Practice Steps in Redesigning a Nanobody Against a Helix-Turn-Helix Protein

The target is a helix-turn-helix domain-containing protein from Thermaceae.
Target sequence: MGNFRYIELSQEEDEQLRAIEQSPHMNKKVRLRSQMIRLSNQRWEMSRIAGYVGCHVRTVGAALNAWVSRKFEGLADRPQKGNRRKLHAEALQFMRDKLAEDRCWN
Starting nanobody, numbered straight along the chain: DVQLVESGGGLVQAGGSLGLSCAASGTIFDGNLWGWYRQAPGKQREMVATSSRSGSTTYADSAKGRFTISRDNAKNTVYLQMNSLKPEDTAVYYCNYIAFLGDTFIRNYWGQGTQVTVSS

The predicted pose of the binder on its target:
Amino acid sequence: MGNFRYIELSQEEDEQLRAIEQSPHMNKKVRLRSQMIRLSNQRWEMSRIAGYVGCHVRTVGAALNAWVSRKFEGLADRPQKGNRRKLHAEALQFMRDKLAEDRCWN
Amino acid sequence: DVQLVESGGGLVQAGGSLGLSCAASGTIFDGNLWGWYRQAPGKQREMVATSSRSGSTTYADSAKGRFTISRDNAKNTVYLQMNSLKPEDTAVYYCNYIAFLGDTFIRNYWGQGTQVTVSS
């Protein structure tokens, strides 16, 4: 677990996370995690963030720790223990298969 | 694995126009968020414009009304049309591509940058 009180974001990181948060076709968890991180950068305590977004404080803490350790990759769910490499590889294969079938993204 | 190549930078006089483009090659992801950022000497890299998959766009206050971001999904390319250029627009312009696959895969990609110089 990271040793921090609040997330510190560069201007570009804050702007990138804001853009993610405002992208309604992105997964809801990713958008909420982006919001949690940006609120921490604004000096919101984790309990206040949790109340605002409607999540457990443990969920907020996990999102902030994932950002500290993995930055943007931390916005995604980690695969279950023992399946992480397999799930990642399957996600890439799913994407290739979808591209072969779906030429339009609308 | 995605690679980004920007083009279109150069020298232009104040009041002029430039078009930038950035093409992505490699694996195509279900979700993506394009952006143009810029960095002037001695300053932090800042957002200029973003374009989400849903078609929504955002602009920095300094770019509103002068710059237009657009995308061509078939070519995996994002564009920035810059009009009414000012000397303060002088910077290295970077394209940004944030790729998603559901909630299990997220990657943040940057191009190498292209110089835009606006002379008075």
């Amino acid at each position: 677990m990271g040793n921090f009180r609040y997330i510190e974001l560069s201007q570009e990181e804050d702007e990138q996370l804001r853009a993610i948060e405002q992208s309604p076709h992105m997964n809801k968890k990713v958008r909420l995690r982006s919001q949690m991180i940006r609120l921490s950068n604004q000096r919101w305590e984790m309990s206040r963030i949790a109340g605002y977004v409607g999540c457990h404080v443990r969920t907020v803490g996990a999102a902030l720790n994932a950002w500290v350790s993995r930055k943007f990759e931390g916005l995604a769910d980690r695969p279950q223990k023992g399946n992480r490499r397999k799930l990642h590889a399957e996600a890439l294969q799913f994407m290739r298969d979808k591209l072969a079938e779906d030429r339009c993204w609308n | 694995d995605v690679q980004l190549v920007e083009s279109g930078g150069g020298l232009v006089q104040a009041g002029g126009s430039l078009g930038l483009s950035c093409a992505a090659s490699g694996t195509i992801f279900d979700g993506n968020l394009w952006g143009w950022y810029r960095q002037a000497p001695g300053k932090q890299r800042e957002m200029v414009a973003t374009s989400s998959r849903s078609g929504s766009t955002t602009y920095a206050d300094s770019a509103k009304g002068r710059f237009t971001i657009s995308r061509d999904n078939a070519k995996n390319t994002v564009y920035l049309q810059m009009n009414s250029l000012k000397p303060e627009d002088t910077a290295v312009y970077y394209c940004n591509y944030i790729a998603f696959l559901g909630d299990t895969f997220i990657r943040n990609y940057w191009g190498q940058g292209t110089q835009v110089t606006v002379s008075s």
Every structure and binding outcome here is computed; none has been measured.

Problem: Two glycines change together: serine in place of Gly31, in the binder's first loop (CDR1), and alanine in place of Gly102, in its third (CDR3). Does the pair make the binder bind the target better?

Solution: No, binding is predicted to be worse, so the starting design remains the working design. Residue 31 has no steady target contact before or after. Gly102 lightly brushes the target's Asn27 and Val30, and Ala102 reaches only Asn27. These small differences hardly explain the result.

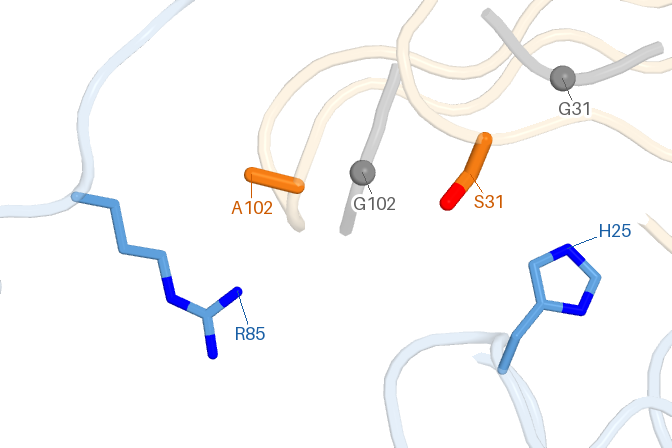
Close-up of serine in place of Gly31 and alanine in place of Gly102, with the old side chains gray, the new ones orange and target residues His25 and Arg85 blue. Each close-up shows one of several predicted models, with close polar atoms joined by dashes; the text counts only contacts that most of the models share.

Problem: Two CDR3 changes come next: proline in place of Leu101 and leucine in place of Arg107. Would you expect them to push the binder's affinity up or down?

Solution: Down, and by a large predicted margin; neither is kept. In the working design, Leu101 rests against the target's Ala91, while Arg107 forms a salt bridge with Glu73 and a hydrogen bond to His88. The variant has no reliable modelled pose, so its new contacts can't be read. One likely factor is that uncharged leucine cannot pair with Glu73, though the proline may also contribute.

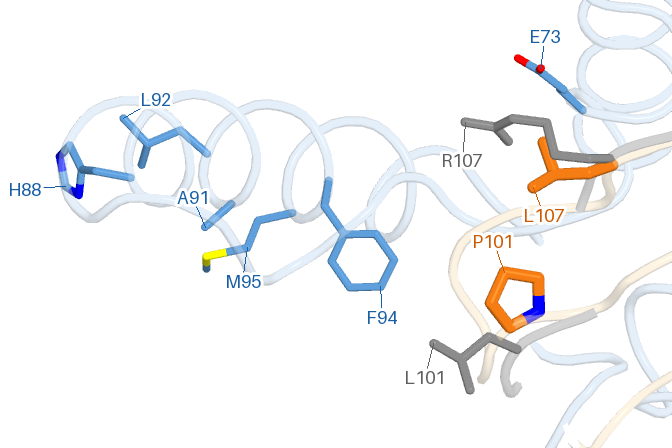
Close-up of proline in place of Leu101 and leucine in place of Arg107, with target residues including Glu73, His88 and Ala91.

Problem: Leucine in place of Arg107 returns, now with glutamate in place of Asp30 in CDR1. How is binding affected?

Solution: Negatively, and again the predicted loss is large; the working design stands. Asp30 only grazes the target's Met95, and glutamate keeps the same charge. Arg107 has far more to lose, namely its contacts with Glu73 and His88. The lost charge pair is again a plausible cause, but this variant also lacks a trustworthy pose, and neither step tests the leucine alone.

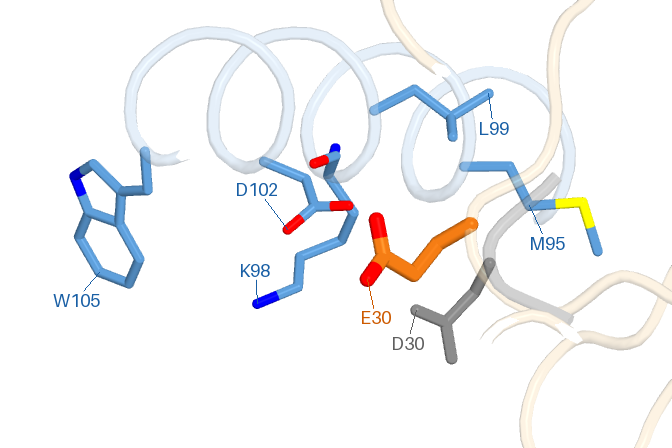
Close-up of glutamate in place of Asp30, with target residues including Met95, Lys98 and Leu99.

Problem: Should isoleucine in place of Leu33 (CDR1) and glycine in place of Phe105 (CDR3) go into the affinity-maturation round?

Solution: No; together they are predicted to weaken binding, and both are dropped. Ile33 still covers the target's Ala19 and Ile20 and even adds Met26. Gly105 keeps a faint touch on Ala76 but loses the one on His88. Elsewhere, the binder loses Gln44's hydrogen bond to the backbone of Gln11, Met47's backbone hydrogen bond to Glu15, and Asp103's contact with Asn27. Those losses may outweigh the gain at Met26, but the contacts alone don't show which change causes them.

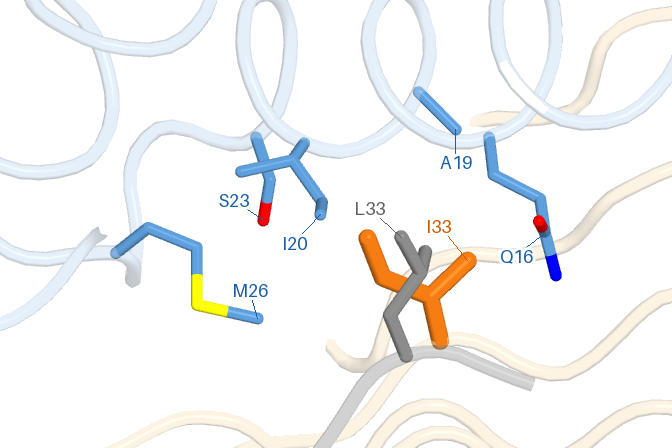
Close-up of isoleucine in place of Leu33, with target residues including Ala19, Ile20 and Met26.

Problem: Threonine replaces Asp30 in CDR1, and alanine replaces Ser54 in the second loop (CDR2). Which better describes this variant: a stronger binder than the working design, or a weaker one?

Solution: Neither; it is predicted to bind about equally well, and the working design is left as it is. Thr30 gives up only a faint touch on the target's Met95. Ala54 still sits against His25, as Ser54 does, which suggests that the serine's hydroxyl matters little here.

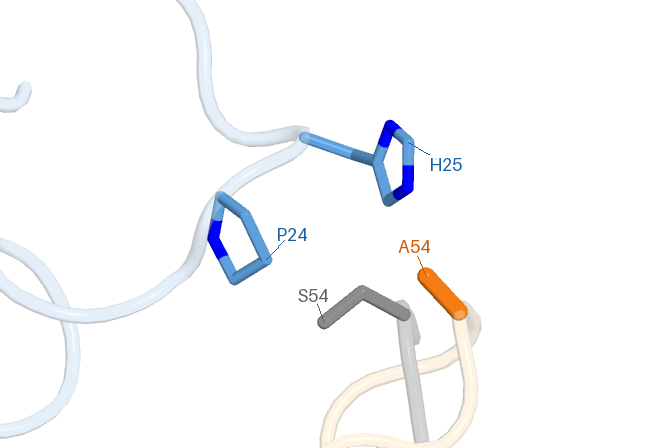
Close-up of alanine in place of Ser54, with target residues Pro24 and His25.

Problem: Two CDR3 changes are paired: threonine in place of Ile98 and histidine in place of Phe105. Is the resulting binder weaker or stronger?

Solution: Weaker, by a large predicted margin, so both are set aside. Ile98 lies against the target's Ile20, a contact between two greasy side chains, whereas Phe105 only skims Ala76 and His88. Threonine is more polar than isoleucine and probably suits Ile20 less well. With no dependable pose for the variant, that remains a guess, and histidine may share the blame.

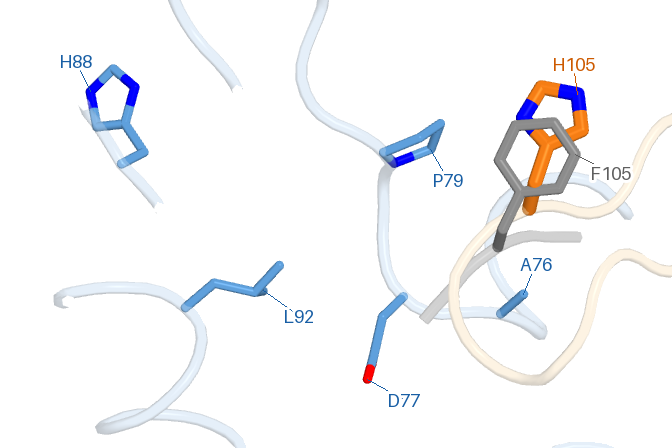
Close-up of histidine in place of Phe105, with target residues including Ala76, Asp77 and His88.

Problem: Asparagine replaces Leu33 in CDR1, and serine replaces Asp103 in CDR3. Does this make the binder bind better?

Solution: No, it is predicted to bind far worse, and the working design is unchanged. Asn33 trades Leu33's contacts with the target's Ala19 and Ile20 for a hydrogen bond to Ser23. Ser103 keeps the contact with Asn27 and the backbone hydrogen bond with Asp77, and adds another hydrogen bond to Asp77, but the salt bridge with Lys29 is gone. Gln44 also loses its hydrogen bond to Gln11's backbone. The new polar contacts apparently don't repay the lost greasy contact and charge pair, whose separate costs can't be told apart.

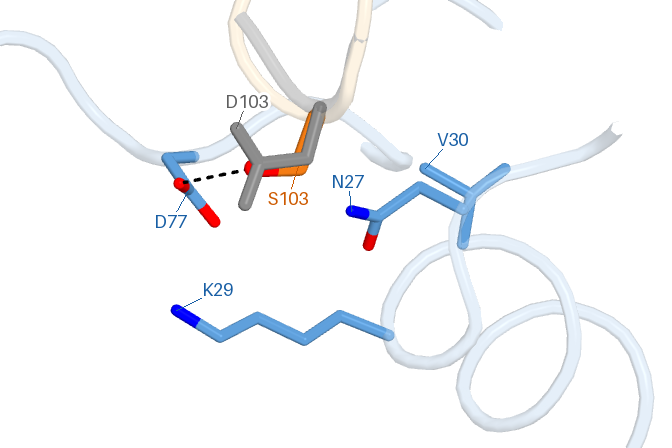
Close-up of serine in place of Asp103, with target residues Asn27, Lys29, Val30 and Asp77.

Problem: Leucine replaces Thr58 in CDR2, and valine replaces Ile106 in CDR3. Is affinity likely to go up or down?

Solution: Up, according to the prediction. Both changes are carried forward, and the working design now has Leu58 and Val106. Thr58 merely skims the target's Gln22, while Leu58 settles against both Ala19 and Gln22. Val106 keeps Ile106's contacts with Val30, Leu75 and Ala76 and adds Phe72. Extra greasy contact is a reasonable explanation, with the credit shared for now.

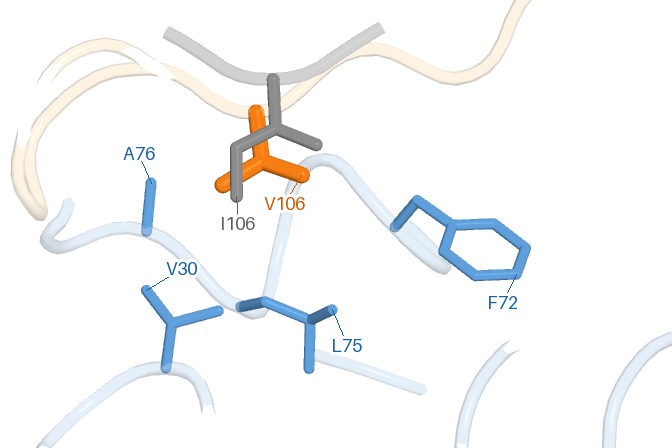
Close-up of valine in place of Ile106, with target residues Val30, Phe72, Leu75 and Ala76.

Problem: On this updated design, tyrosine replaces Leu101 and glycine replaces Asn108, both in CDR3. How does binding respond?

Solution: Badly; a large loss is predicted, and neither change is adopted. Leu101 now has no steady target contact, but Asn108 hydrogen-bonds to the target's Gln16 and lies against Phe72. Glycine has no side chain to do either job, which may explain much of the loss. The lack of a reliable pose leaves tyrosine's part unknown.

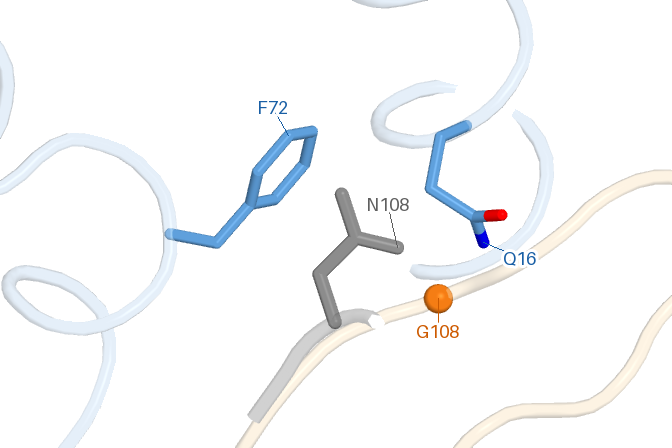
Close-up of glycine in place of Asn108, with target residues Gln16 and Phe72.

Problem: Should serine in place of Ile28 (CDR1) and serine in place of Val106 (CDR3) go into the affinity-maturation round?

Solution: No; the pair is predicted to undermine binding severely, so Ile28 and Val106 stay. Residue 28 has no steady target contact either way. At 106, serine gains a hydrogen bond to the backbone of the target's Phe72 but gives up contact with Val30, Phe72, Leu75 and Ala76. A small polar side chain seems a poor match for that greasy patch. Gln44 also loses its hold on Gln11, while Ser52 gains contact with Ser23.

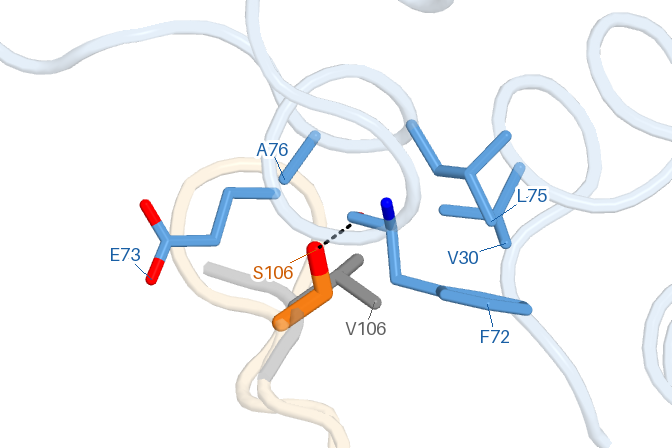
Close-up of serine in place of Val106, with target residues including Val30, Phe72, Leu75 and Ala76.

Problem: Leucine replaces Ile98 and aspartate replaces Leu101, both in CDR3. Is this a stronger binder than the working design, or a weaker one?

Solution: A weaker one, by prediction, so the working design is kept. Leu98 still meets the target's Ile20, and residue 101 has no steady contact before or after. Gln44 loses contact with Gln11, and Val106 with Val30. Those losses may contribute, but the contacts don't show which change is responsible.

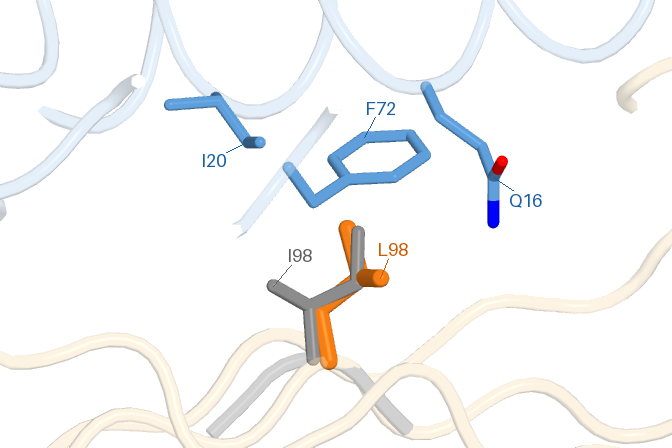
Close-up of leucine in place of Ile98, with target residues Gln16, Ile20 and Phe72.

Problem: Weaker or stronger: the binder with asparagine in place of Ser54 (CDR2) and leucine in place of Phe105 (CDR3)?

Solution: Neither; predicted binding is about the same, and the changes are not carried forward. Asn54 still rests against the target's His25, and Leu105 still just grazes Ala76. Both positions keep the contacts they had, which fits the flat result.

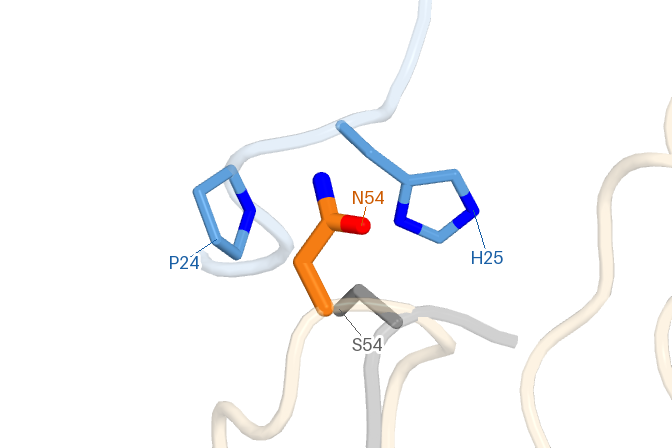
Close-up of asparagine in place of Ser54, with target residues Pro24 and His25.

Problem: Two CDR3 residues change: methionine in place of Leu101 and isoleucine in place of Val106. Does the binder bind better?

Solution: No, binding is predicted to stay about the same, and Leu101 and Val106 remain. The modelled pose shifts, yet Ile106 still meets the target's Val30, Phe72 and Leu75, losing only Ala76. Gln44 loses contact with Gln11. Position 106 apparently accepts either of these similar greasy side chains.

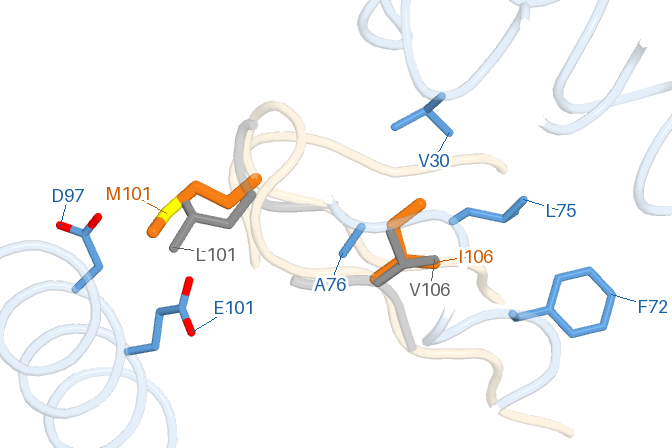
Close-up of methionine in place of Leu101 and isoleucine in place of Val106, the old binder laid onto the new pose, with target residues including Val30, Phe72 and Leu75.

Problem: Isoleucine replaces Thr27 in CDR1, and serine replaces Leu58 in CDR2. Up or down for affinity?

Solution: Down, the prediction says, and Leu58 stays in the working design. Residue 27 has no steady target contact in either version. Ser58 loses Leu58's contacts with the target's Ala19 and Gln22, and Thr50 loses Ala19 too. Serine is probably too small and polar to replace leucine here, though the isoleucine is not ruled out as a cause.

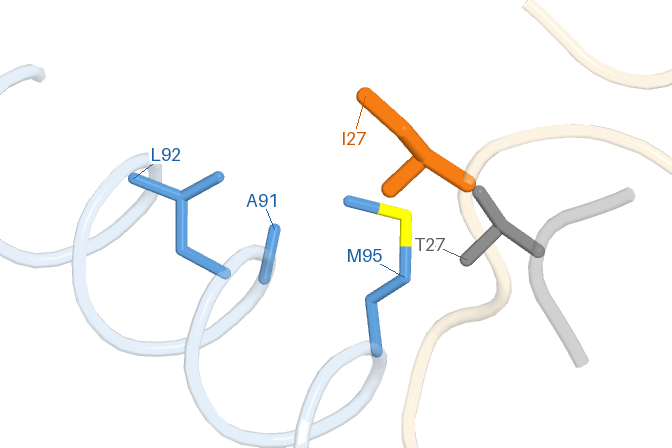
Close-up of isoleucine in place of Thr27, with target residues Ala91, Leu92 and Met95.

Problem: How is binding affected by alanine in place of Leu33 (CDR1) together with serine in place of Arg53 (CDR2)?

Solution: Negatively, with a large predicted loss; both changes are rejected. Leu33 covers the target's Ala19 and Ile20, while Arg53 only brushes His25. Alanine's smaller side chain probably covers less of that surface, but no dependable pose exists to confirm it, and the serine may matter too.

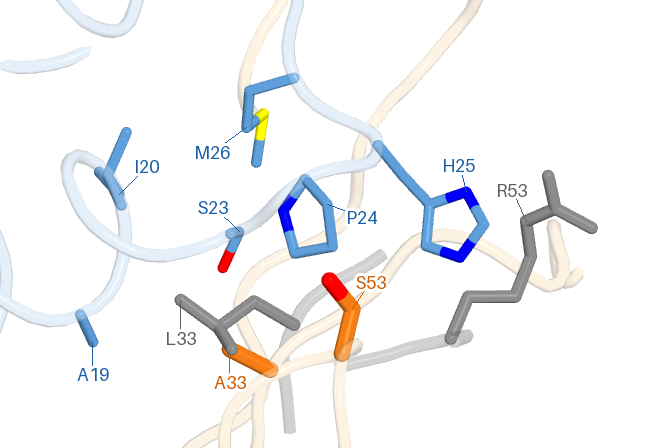
Close-up of alanine in place of Leu33 and serine in place of Arg53, with target residues including Ala19, Ile20 and His25.

Problem: Should aspartate in place of Ser52 (CDR2) and glutamine in place of Phe100 (CDR3) go into the affinity-maturation round?

Solution: Yes; together they are predicted to improve binding, and both join the working design. Ser52 just touches the target's Ser23, whereas Asp52 sits against Ser23 and His25 and hydrogen-bonds to His25's backbone. Gln100 keeps Phe100's contact with Met26, adds Asn27, and hydrogen-bonds to Asn27's backbone. Ser56 also gains Pro24, while Gln44 loses Gln11. Polar side chains that can hydrogen-bond to the target's backbone likely help, but the two shares are not separated.

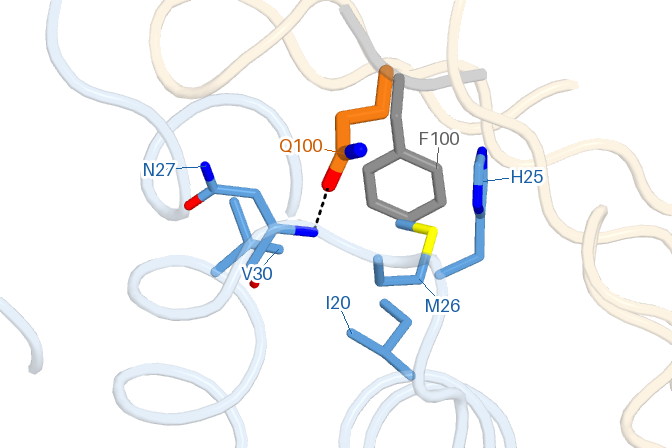
Close-up of glutamine in place of Phe100, with target residues including Met26, Asn27 and Val30.

That is the last step, and its result is the best design overall, predicted to bind far better than the start. It carries four changes: Asp52, Leu58, Gln100 and Val106.
Final nanobody: DVQLVESGGGLVQAGGSLGLSCAASGTIFDGNLWGWYRQAPGKQREMVATSDRSGSTLYADSAKGRFTISRDNAKNTVYLQMNSLKPEDTAVYYCNYIAQLGDTFVRNYWGQGTQVTVSS

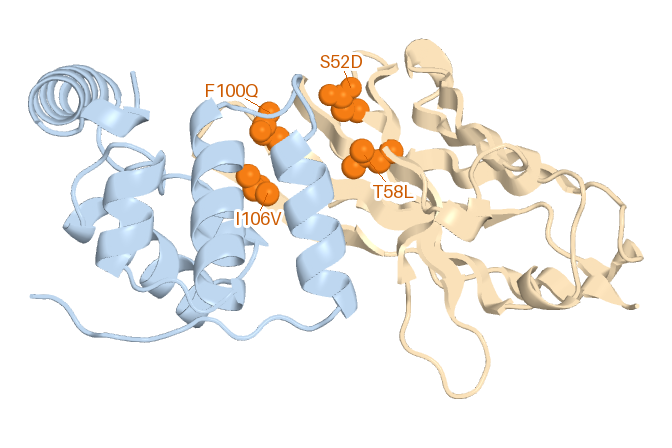
The whole final complex, with the target pale blue, the binder pale orange, and the side chains that differ from the start shown as orange spheres.

What does this target want from a binder? The predictions favor greasy side chains over its apolar surface: leucine at binder positions 33 and 58, near the target's Ala19; isoleucine at 98, against Ile20; and valine or isoleucine at 106, facing Val30, Phe72 and Leu75. Polar replacements at these four positions all accompany predicted losses, though always alongside a second change.

Charge appears to matter too. Asp103 pairs with the target's Lys29 and Arg107 with Glu73, and variants lacking either charge are predicted to fare far worse, again with a second change present. Arg45 pairs with Glu12 but is never tested. Asn108 is best kept for Gln16 and Phe72; its one replacement, glycine, comes with a large predicted loss. Along the target's loop at His25 and Asn27, the predictions favor side chains that hydrogen-bond to backbone, such as Asp52 and Gln100, as a pair.

Position 54 looks tolerant, accepting serine, alanine or asparagine with little predicted effect. The main things to avoid, as far as the predictions show, are trading greasy contact for a lone hydrogen bond and removing a charge that already has a partner.